The starting design is a nanobody set against cytidine deaminase from Bacillota. Nothing here has been made or assayed, so structures and binding outcomes alike are computed.

Target sequence: MATTELIDLAVQASKNAYVPYSHFPIGAVLVAKDGRVFTGVNVENASFGLTNCGERTAIFKAVSEGALDFEELIVYGETEKPISPCGACRQVMAEFFAEDLKVTLVAKDKSTVVMTVKELLPYSFTDLT

Starting binder: QVQLVESGGGSVQAGGSLRLSCVASGDTFNLKQFGWFRQAPGKEREGVAALIKNVDFTYYADSVKGRFTVSLDNAKNTVYLQMNSLKPEDTALYYCAADDSDVIYGLRAELYKYWGQGTQVTVSA

The two are predicted to dock like this:
């Protein structure tokens, strides 16, 4: 799938978000190198520390299915500027993704910013020696 | 256990239209995604279109975008491929495929579990 089609998939997936507290749906699409595609949406909890972001939902689904080698991640939010992942999601990306993996961040008008995992979390905890 | 039966193939002049049907029977309630694939003589099988039910999403090979439309009649357990503006290059044996996995396969034929026997489409110049 081309990136524009993955963006449209992320938009469609976001309609399944469970967001009764924020009303802010996120759709994520994770592409494995073996061609499998994993969607994720934010799933909120009344205890906000138990909320799971769309990015992490997609990553945990993929890892639980045995996919560990990834091509790209798309993250869509209904925001004026391309969505900014939270710090927890950036740390989870650093755990499972190559530093140079492209993350496409998508606004409601489908404008994008592309960043690498390294750019999202420089000098990450996984790199300390 | 799922059975897929394609129909609607035939011969048509270039520029014409055909609609293929794929009727699913058996344990169909868990089917999550459908694909159309084709194979011309002496060529590898290629993906044509896919439909992913739970996100209401359709995807097409570049060679058929704007000419082909995949749809699902859930009440009839039938997947359609509407083929418009047909070209001689569209001549192939067309297969329906389905899978009950929540993981999206798109046009990756090797990942689909259930397959039909195929229906021939021939497009003359």
């Amino acid at each position: 799938m081309a990136t524009t089609e993955l963006i449209d998939l992320a938009v469609q997936a976001s309609k399944n978000a469970y967001v009764p507290y924020s009303h802010f749906p996120i759709g994520a699409v994770l592409v494995a190198k073996d061609g499998r595609v994993f969607t994720g949406v934010n799933v909120e909890n009344a205890s906000f520390g138990l909320t799971n972001c769309g990015e992490r939902t997609a990553i945990f689904k993929a890892v639980s299915e045995g996919a560990l080698d990834f091509e790209e991640l798309i993250v869509y939010g209904e925001t004026e500027k391309p969505i900014s992942p939270c710090g927890a999601c950036r740390q989870v990306m650093a755990e499972f993704f190559a530093e140079d993996l492209k993350v496409t961040l998508v606004a409601k008008d489908k404008s994008t910013v592309v960043m690498t995992v390294k750019e999202l979390l420089p000098y990450s905890f996984t790199d300390l020696t | 256990q799922v059975q897929l039966v394609e129909s609607g193939g035939g011969s048509v002049q270039a520029g014409g239209s055909l609609r293929l049907s794929c009727v699913a029977s058996g344990d169909t309630f868990n089917l999550k995604q459908f694909g159309w694939f084709r194979q011309a003589p002496g060529k590898e099988r290629e993906g044509v279109a896919a439909l992913i039910k739970n996100v209401d999403f359709t995807y097409y090979a570049d060679s058929v975008k704007g000419r082909f439309t995949v749809s699902l009649d859930n009440a009839k357990n039938t997947v359609y491929l509407q083929m418009n503006s047909l070209k001689p290059e569209d001549t192939a044996l067309y297969y329906c495929a389905a899978d009950d996995s929540d993981v999206i396969y798109g046009l990756r034929a090797e990942l689909y579990k259930y397959w039909g026997q195929g229906t021939q489409v021939t497009v003359s110049a």

Numbering is sequential along each chain, with no antibody scheme, and residues are the binder's unless assigned to the target. CDR2 lies along a target helix. V55 touches the target's A13 and makes a backbone hydrogen bond to its Q12, F57 covers its D8 and L9, and Y59 meets its M1 and E5. Framework K65 forms a salt bridge with target E5.

CDR3 follows a target strand. V103 rests against the target's R36 and F38, while I104 touches its L9 and V37 and pairs backbones with V37. R108 reaches the target's G35 and hydrogen-bonds to its D34 backbone. Each mutant is compared with the parent sequence, the best design so far.

Is the binder predicted to bind better with G106→F? Yes, better. Glycine in this CDR3 position has no lasting contact, whereas phenylalanine lies against the target's M1, L9 and V37, probably covering a hydrophobic patch left open before. F57 also gains target M1, and Y105 gains target R36. This mutant becomes the parent sequence.

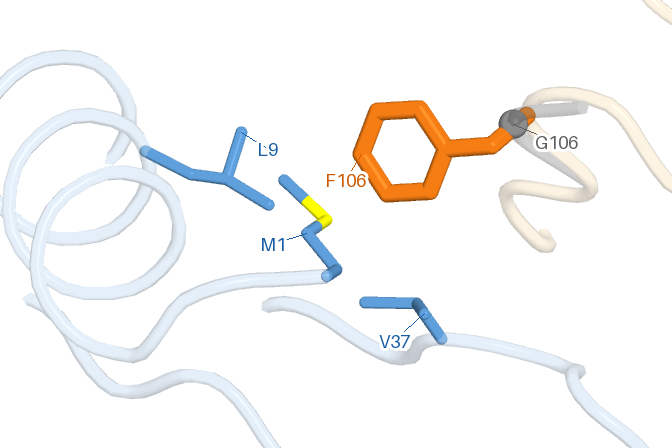
G106→F beside target M1, L9 and V37, with the old side chain gray, the new one orange and target residues blue. Dashes in these pictures mark polar contacts in a single prediction; the discussion ignores those that don't recur across predictions.

How does Y105→S alter predicted recognition of the target? It worsens sharply. The CDR3 tyrosine leans on target R36, and serine loses that contact. A broad aromatic ring suits arginine's long chain and flat, charged tip, which serine is probably too short to reach.

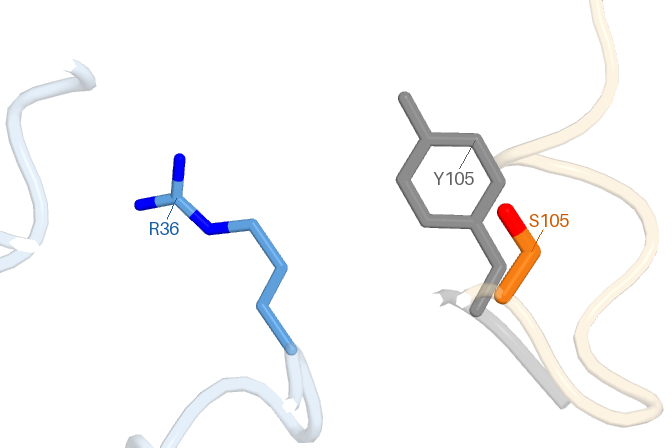
Y105→S with target R36.

Is the F106→W mutant predicted to bind more strongly? No, it appears to bind far more weakly. Phenylalanine fits against the target's M1, L9 and V37, but the tryptophan mutant cannot be placed reliably. The larger ring may be too bulky here.

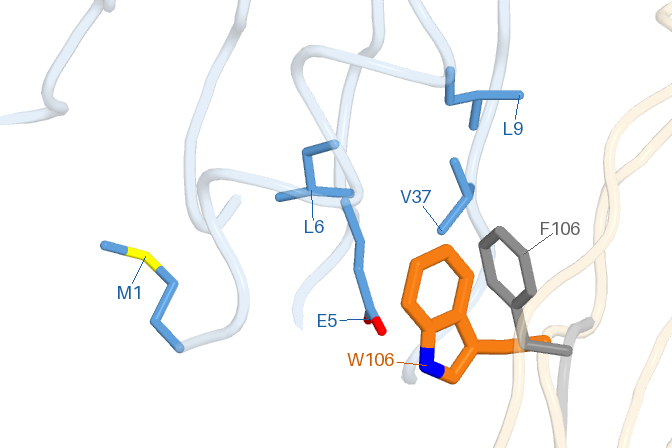
F106→W among target M1, E5, L6, L9 and V37.

Would F57→P/L111→V be expected to improve on the parent sequence? No, it is a large step backward. F57 covers the target's M1, D8 and L9, while L111 in CDR3 only grazes its R36. The mutant's position is uncertain. Losing the ring and constraining CDR2 with proline is a plausible cause, though the edits cannot be separated.

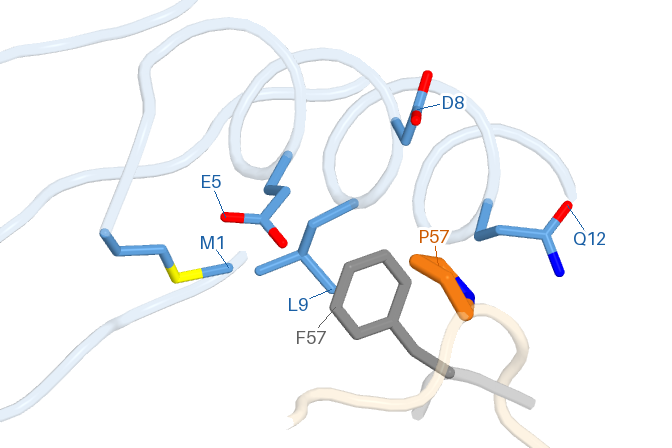
F57→P, with the mutant laid onto the earlier design's pose, near target M1, E5, D8, L9 and Q12.

Does the modelled binder bind better with Y59→H/V103→T? Yes, better. Histidine keeps tyrosine's contacts with target M1 and E5 and adds a hydrogen bond to E5, although K65 loses its salt bridge. Threonine, shaped much like valine but more polar, stays against target R36 and F38. Either edit could be responsible, and both enter the parent sequence.

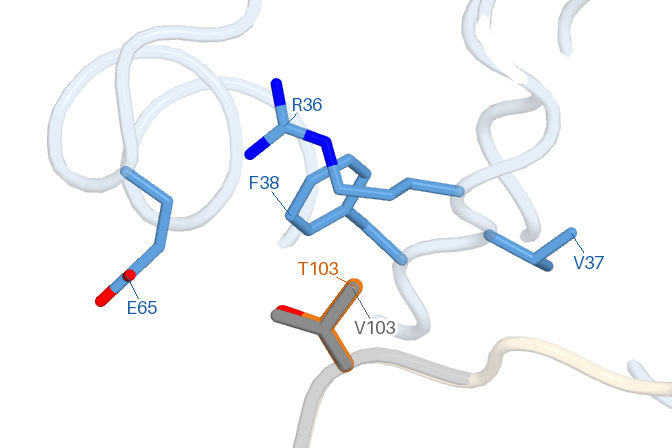
V103→T beside target R36, V37, F38 and E65.

What does D56→Y/I104→F do to predicted recognition? It becomes much worse. D56 in CDR2 brushes target Q12, and tyrosine finds no stable partner. F104 keeps the backbone bond with target V37 but trades side-chain contact with the target's L9 and V37 for its T39. L111 gains target G35, yet CDR2 loosens, including N54's backbone bond to target N16 and V55's contact with target A13. The bulkier pair may unseat that loop.

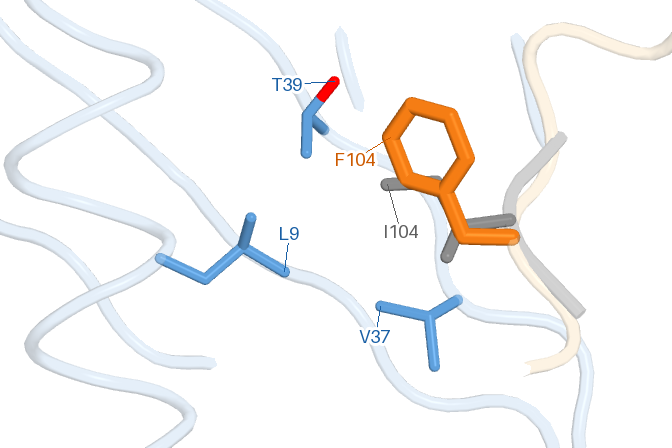
I104→F with target L9, V37 and T39.

Is stronger binding predicted for Y105→H? No, it appears far weaker. Histidine fails to hold target R36 as tyrosine does, perhaps because its ring is smaller and more polar. H59 also lies less closely against target E5, and the return of K65's salt bridge does not compensate.

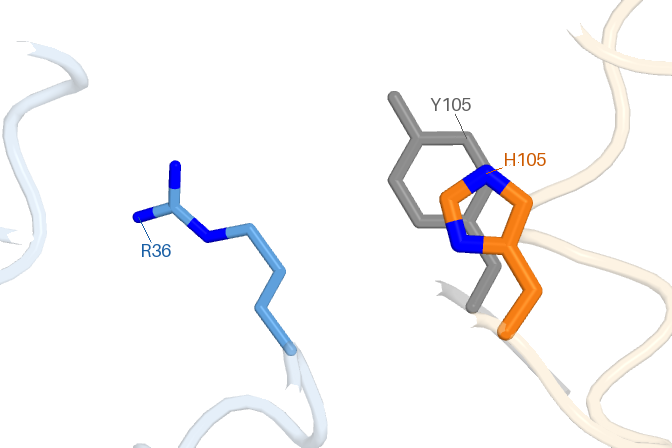
Y105→H with target R36.

Is Y105→F/F106→W a predicted improvement on the parent sequence? No, it is a major setback. F105 still meets target R36, and W106 still meets target M1, L9 and V37, so the contacts do not explain the drop. Tryptophan's poor showing alone makes it the likelier cause.

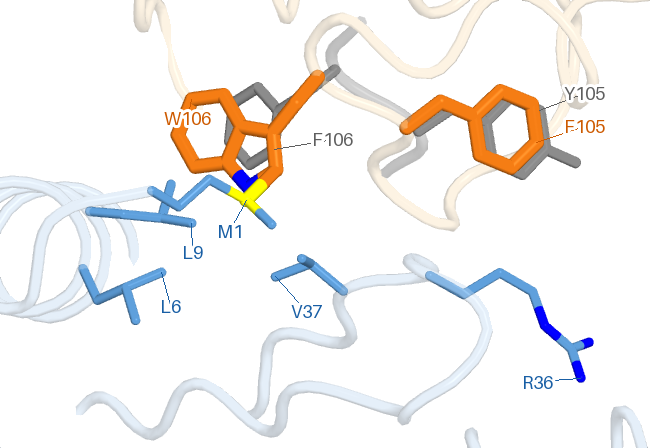
Y105→F/F106→W among target M1, L6, L9, R36 and V37.

Should T103→Y/L111→D make the binder bind better? No, the prediction is much worse. Y103 keeps threonine's contacts with target R36 and F38 and extends to target E65. Aspartate loses leucine's light touch on target D34 and R36. Its negative charge may be unwelcome near that D34, or tyrosine may crowd the strand.

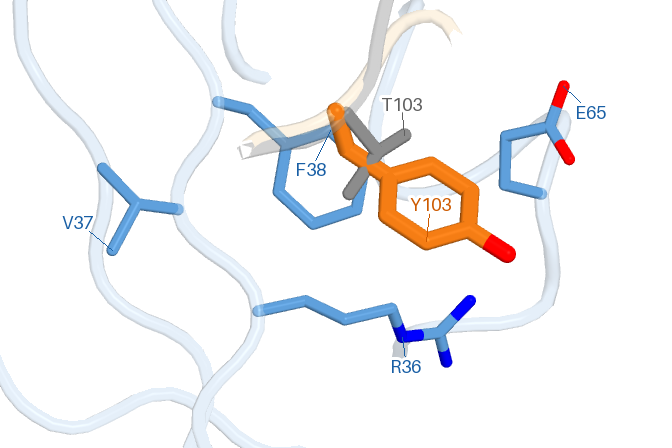
T103→Y beside target R36, V37, F38 and E65.

How does F57→R change computed recognition? It deteriorates greatly. Phenylalanine lies across the target's E5, D8 and L9, while the arginine mutant has no dependable placement. A positive charge looks attractive beside acidic residues, but the result suggests that a flat, nonpolar cover for the helix matters more.

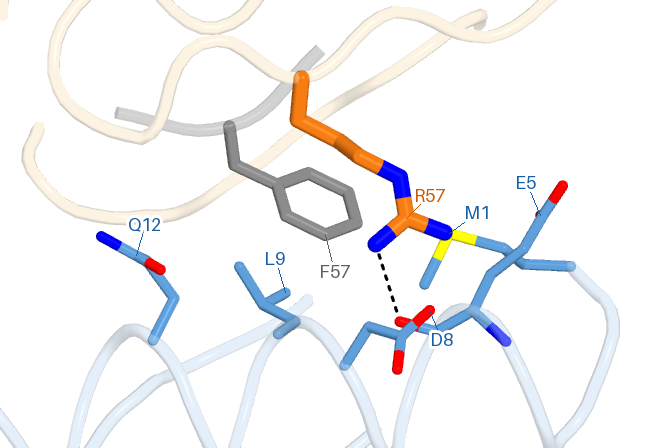
F57→R near target M1, E5, D8, L9 and Q12.

Is the V55→I mutant expected to bind more strongly? No, it appears to bind more weakly. Valine nestles against target L9 and A13. Isoleucine loses both and makes a backbone bond to target Q12, while N54 loses its bond to target N16. The extra carbon on a branched, stiff side chain may nudge the loop away.

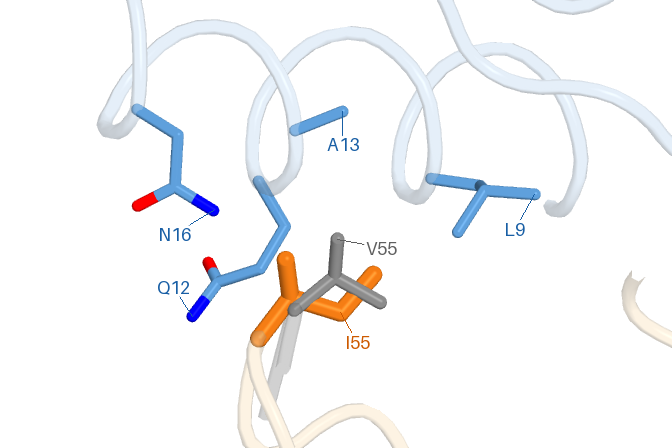
V55→I with target L9, Q12, A13 and N16.

Does L111→Y come out ahead of the parent sequence in the predictions? Yes, it is an improvement. Leucine only skims target D34 and R36, whereas tyrosine settles against R36 and hydrogen-bonds to the D34 backbone. A ring tipped with a hydroxyl seems to serve both partners, outweighing R108's lost contact with target G35. The parent sequence takes on this edit.

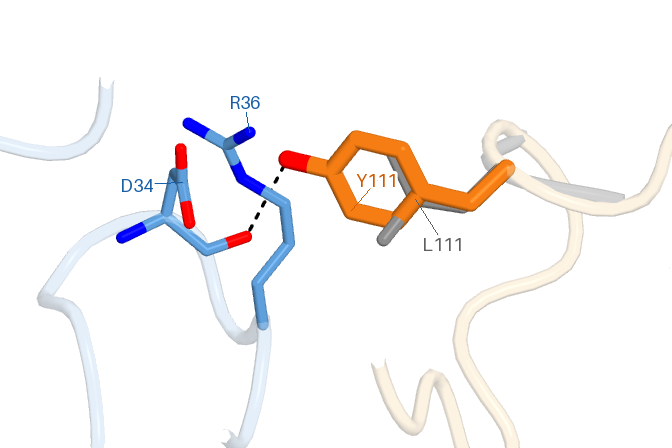
L111→Y with target D34 and R36.

Is binding predicted to be better with V55→L? No, about the same. Valine's contacts with target L9, Q12 and A13 give way to glancing ones that extend to target N16 and T39. N54 and D56 lose backbone bonds to the helix, while R108 regains target G35. The contacts leave it unclear why this costs so little. The parent sequence keeps valine.

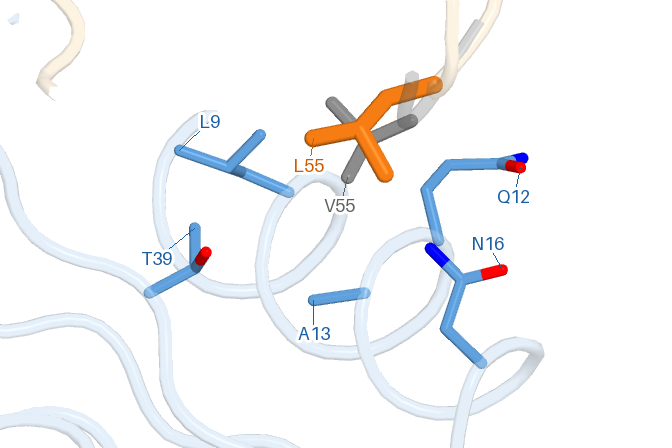
V55→L among target L9, Q12, A13, N16 and T39.

How does Y105→N affect modelled recognition? It worsens severely. Like serine and histidine, asparagine lets go of target R36, again suggesting that a larger ring is needed. F57 gains target M1 and T103 bonds to the target's V37 backbone, but D56, H59 and R108 all lose interactions.

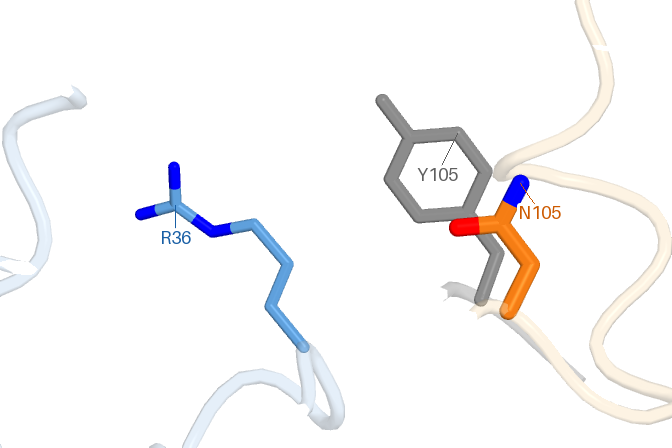
Y105→N with target R36.

Is Y105→F/Y111→Q predicted to strengthen binding? No, it appears weaker. F105 preserves the contact with target R36, but glutamine loses Y111's hold on target D34 and R36, while R108 regains target G35. The loss at 111 is the likelier cause, although a role for Y105's hydroxyl cannot be excluded.

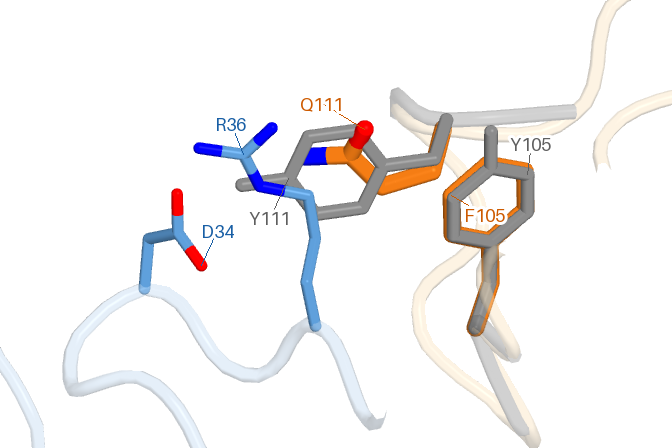
Y105→F/Y111→Q with target D34 and R36.

Would F106→Y be a predicted advance on the parent sequence? No, it falls far behind. Tyrosine keeps target M1 and V37 but loses target L9. The only addition is a hydroxyl, which probably fits badly in this snug, nonpolar spot.

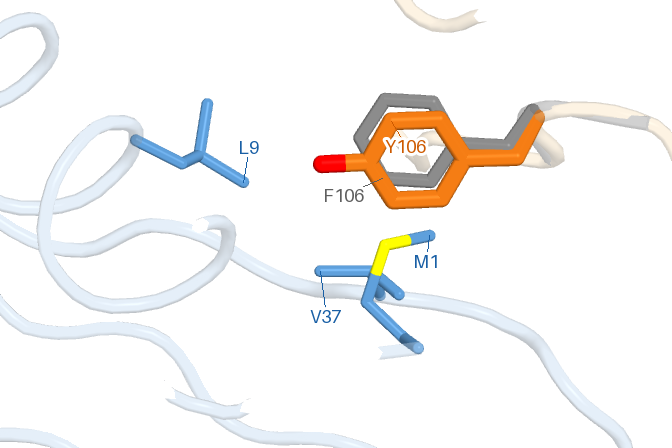
F106→Y beside target M1, L9 and V37.

Does the binder bind better in the model with N54→I/F106→W? No, much worse. The bond from position 54 to target N16 survives, as a backbone interaction can when the side chain changes. W106 keeps target L9 and V37 but loses target M1. The result matches the other tryptophan mutants and says little about isoleucine.

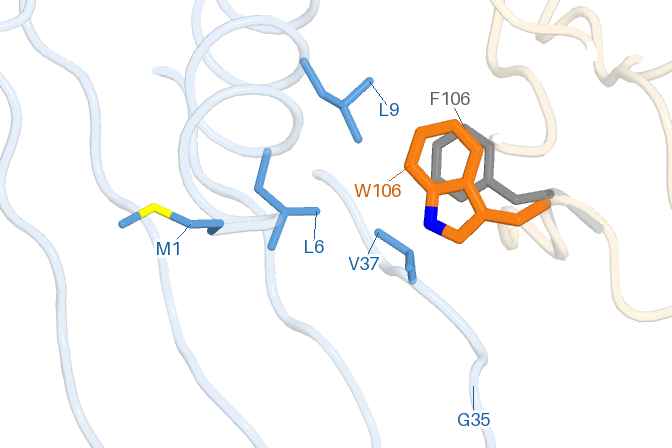
F106→W among target M1, L6, L9, G35 and V37.

How does H59→E alter predicted recognition? It worsens. Glutamate still touches target M1, but it replaces histidine's hydrogen bond to target E5 with a nearby like charge, which probably repels. F57 shifts from target E5 to M1, and K65 recovers its salt bridge without making up the loss.

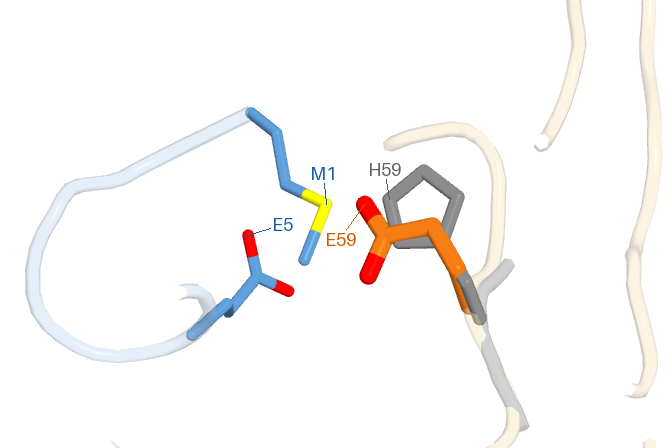
H59→E with target M1 and E5.

The best design carries Y59→H, V103→T, G106→F and L111→Y. It is predicted to bind far better than the start, with a confidently modelled interface.

Final binder: QVQLVESGGGSVQAGGSLRLSCVASGDTFNLKQFGWFRQAPGKEREGVAALIKNVDFTHYADSVKGRFTVSLDNAKNTVYLQMNSLKPEDTALYYCAADDSDTIYFLRAEYYKYWGQGTQVTVSA

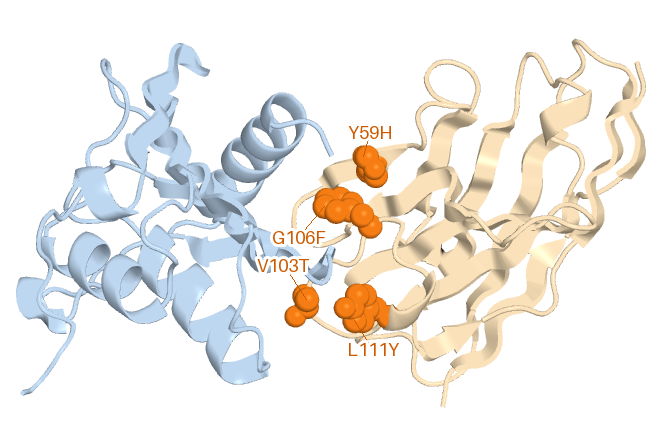
The whole final complex, with the target pale blue, the binder pale orange and side chains that differ from the start as orange spheres.

Against this target, the predictions favor phenylalanine at binder position 106, covering the target's M1, L9 and V37, and tyrosines at 105 and 111 against its R36, with Y111 also bonding to its D34 backbone. Along the strand, they support keeping I104 paired with target V37 and a compact residue at 103, although neither position was changed alone. Along the helix, they favor phenylalanine at 57, valine or leucine at 55, and a hydrogen-bonding partner for target E5 at 59, such as histidine. They argue against tryptophan or tyrosine at 106, smaller polar residues at 105, arginine at 57, isoleucine at 55 and a negative charge at 59.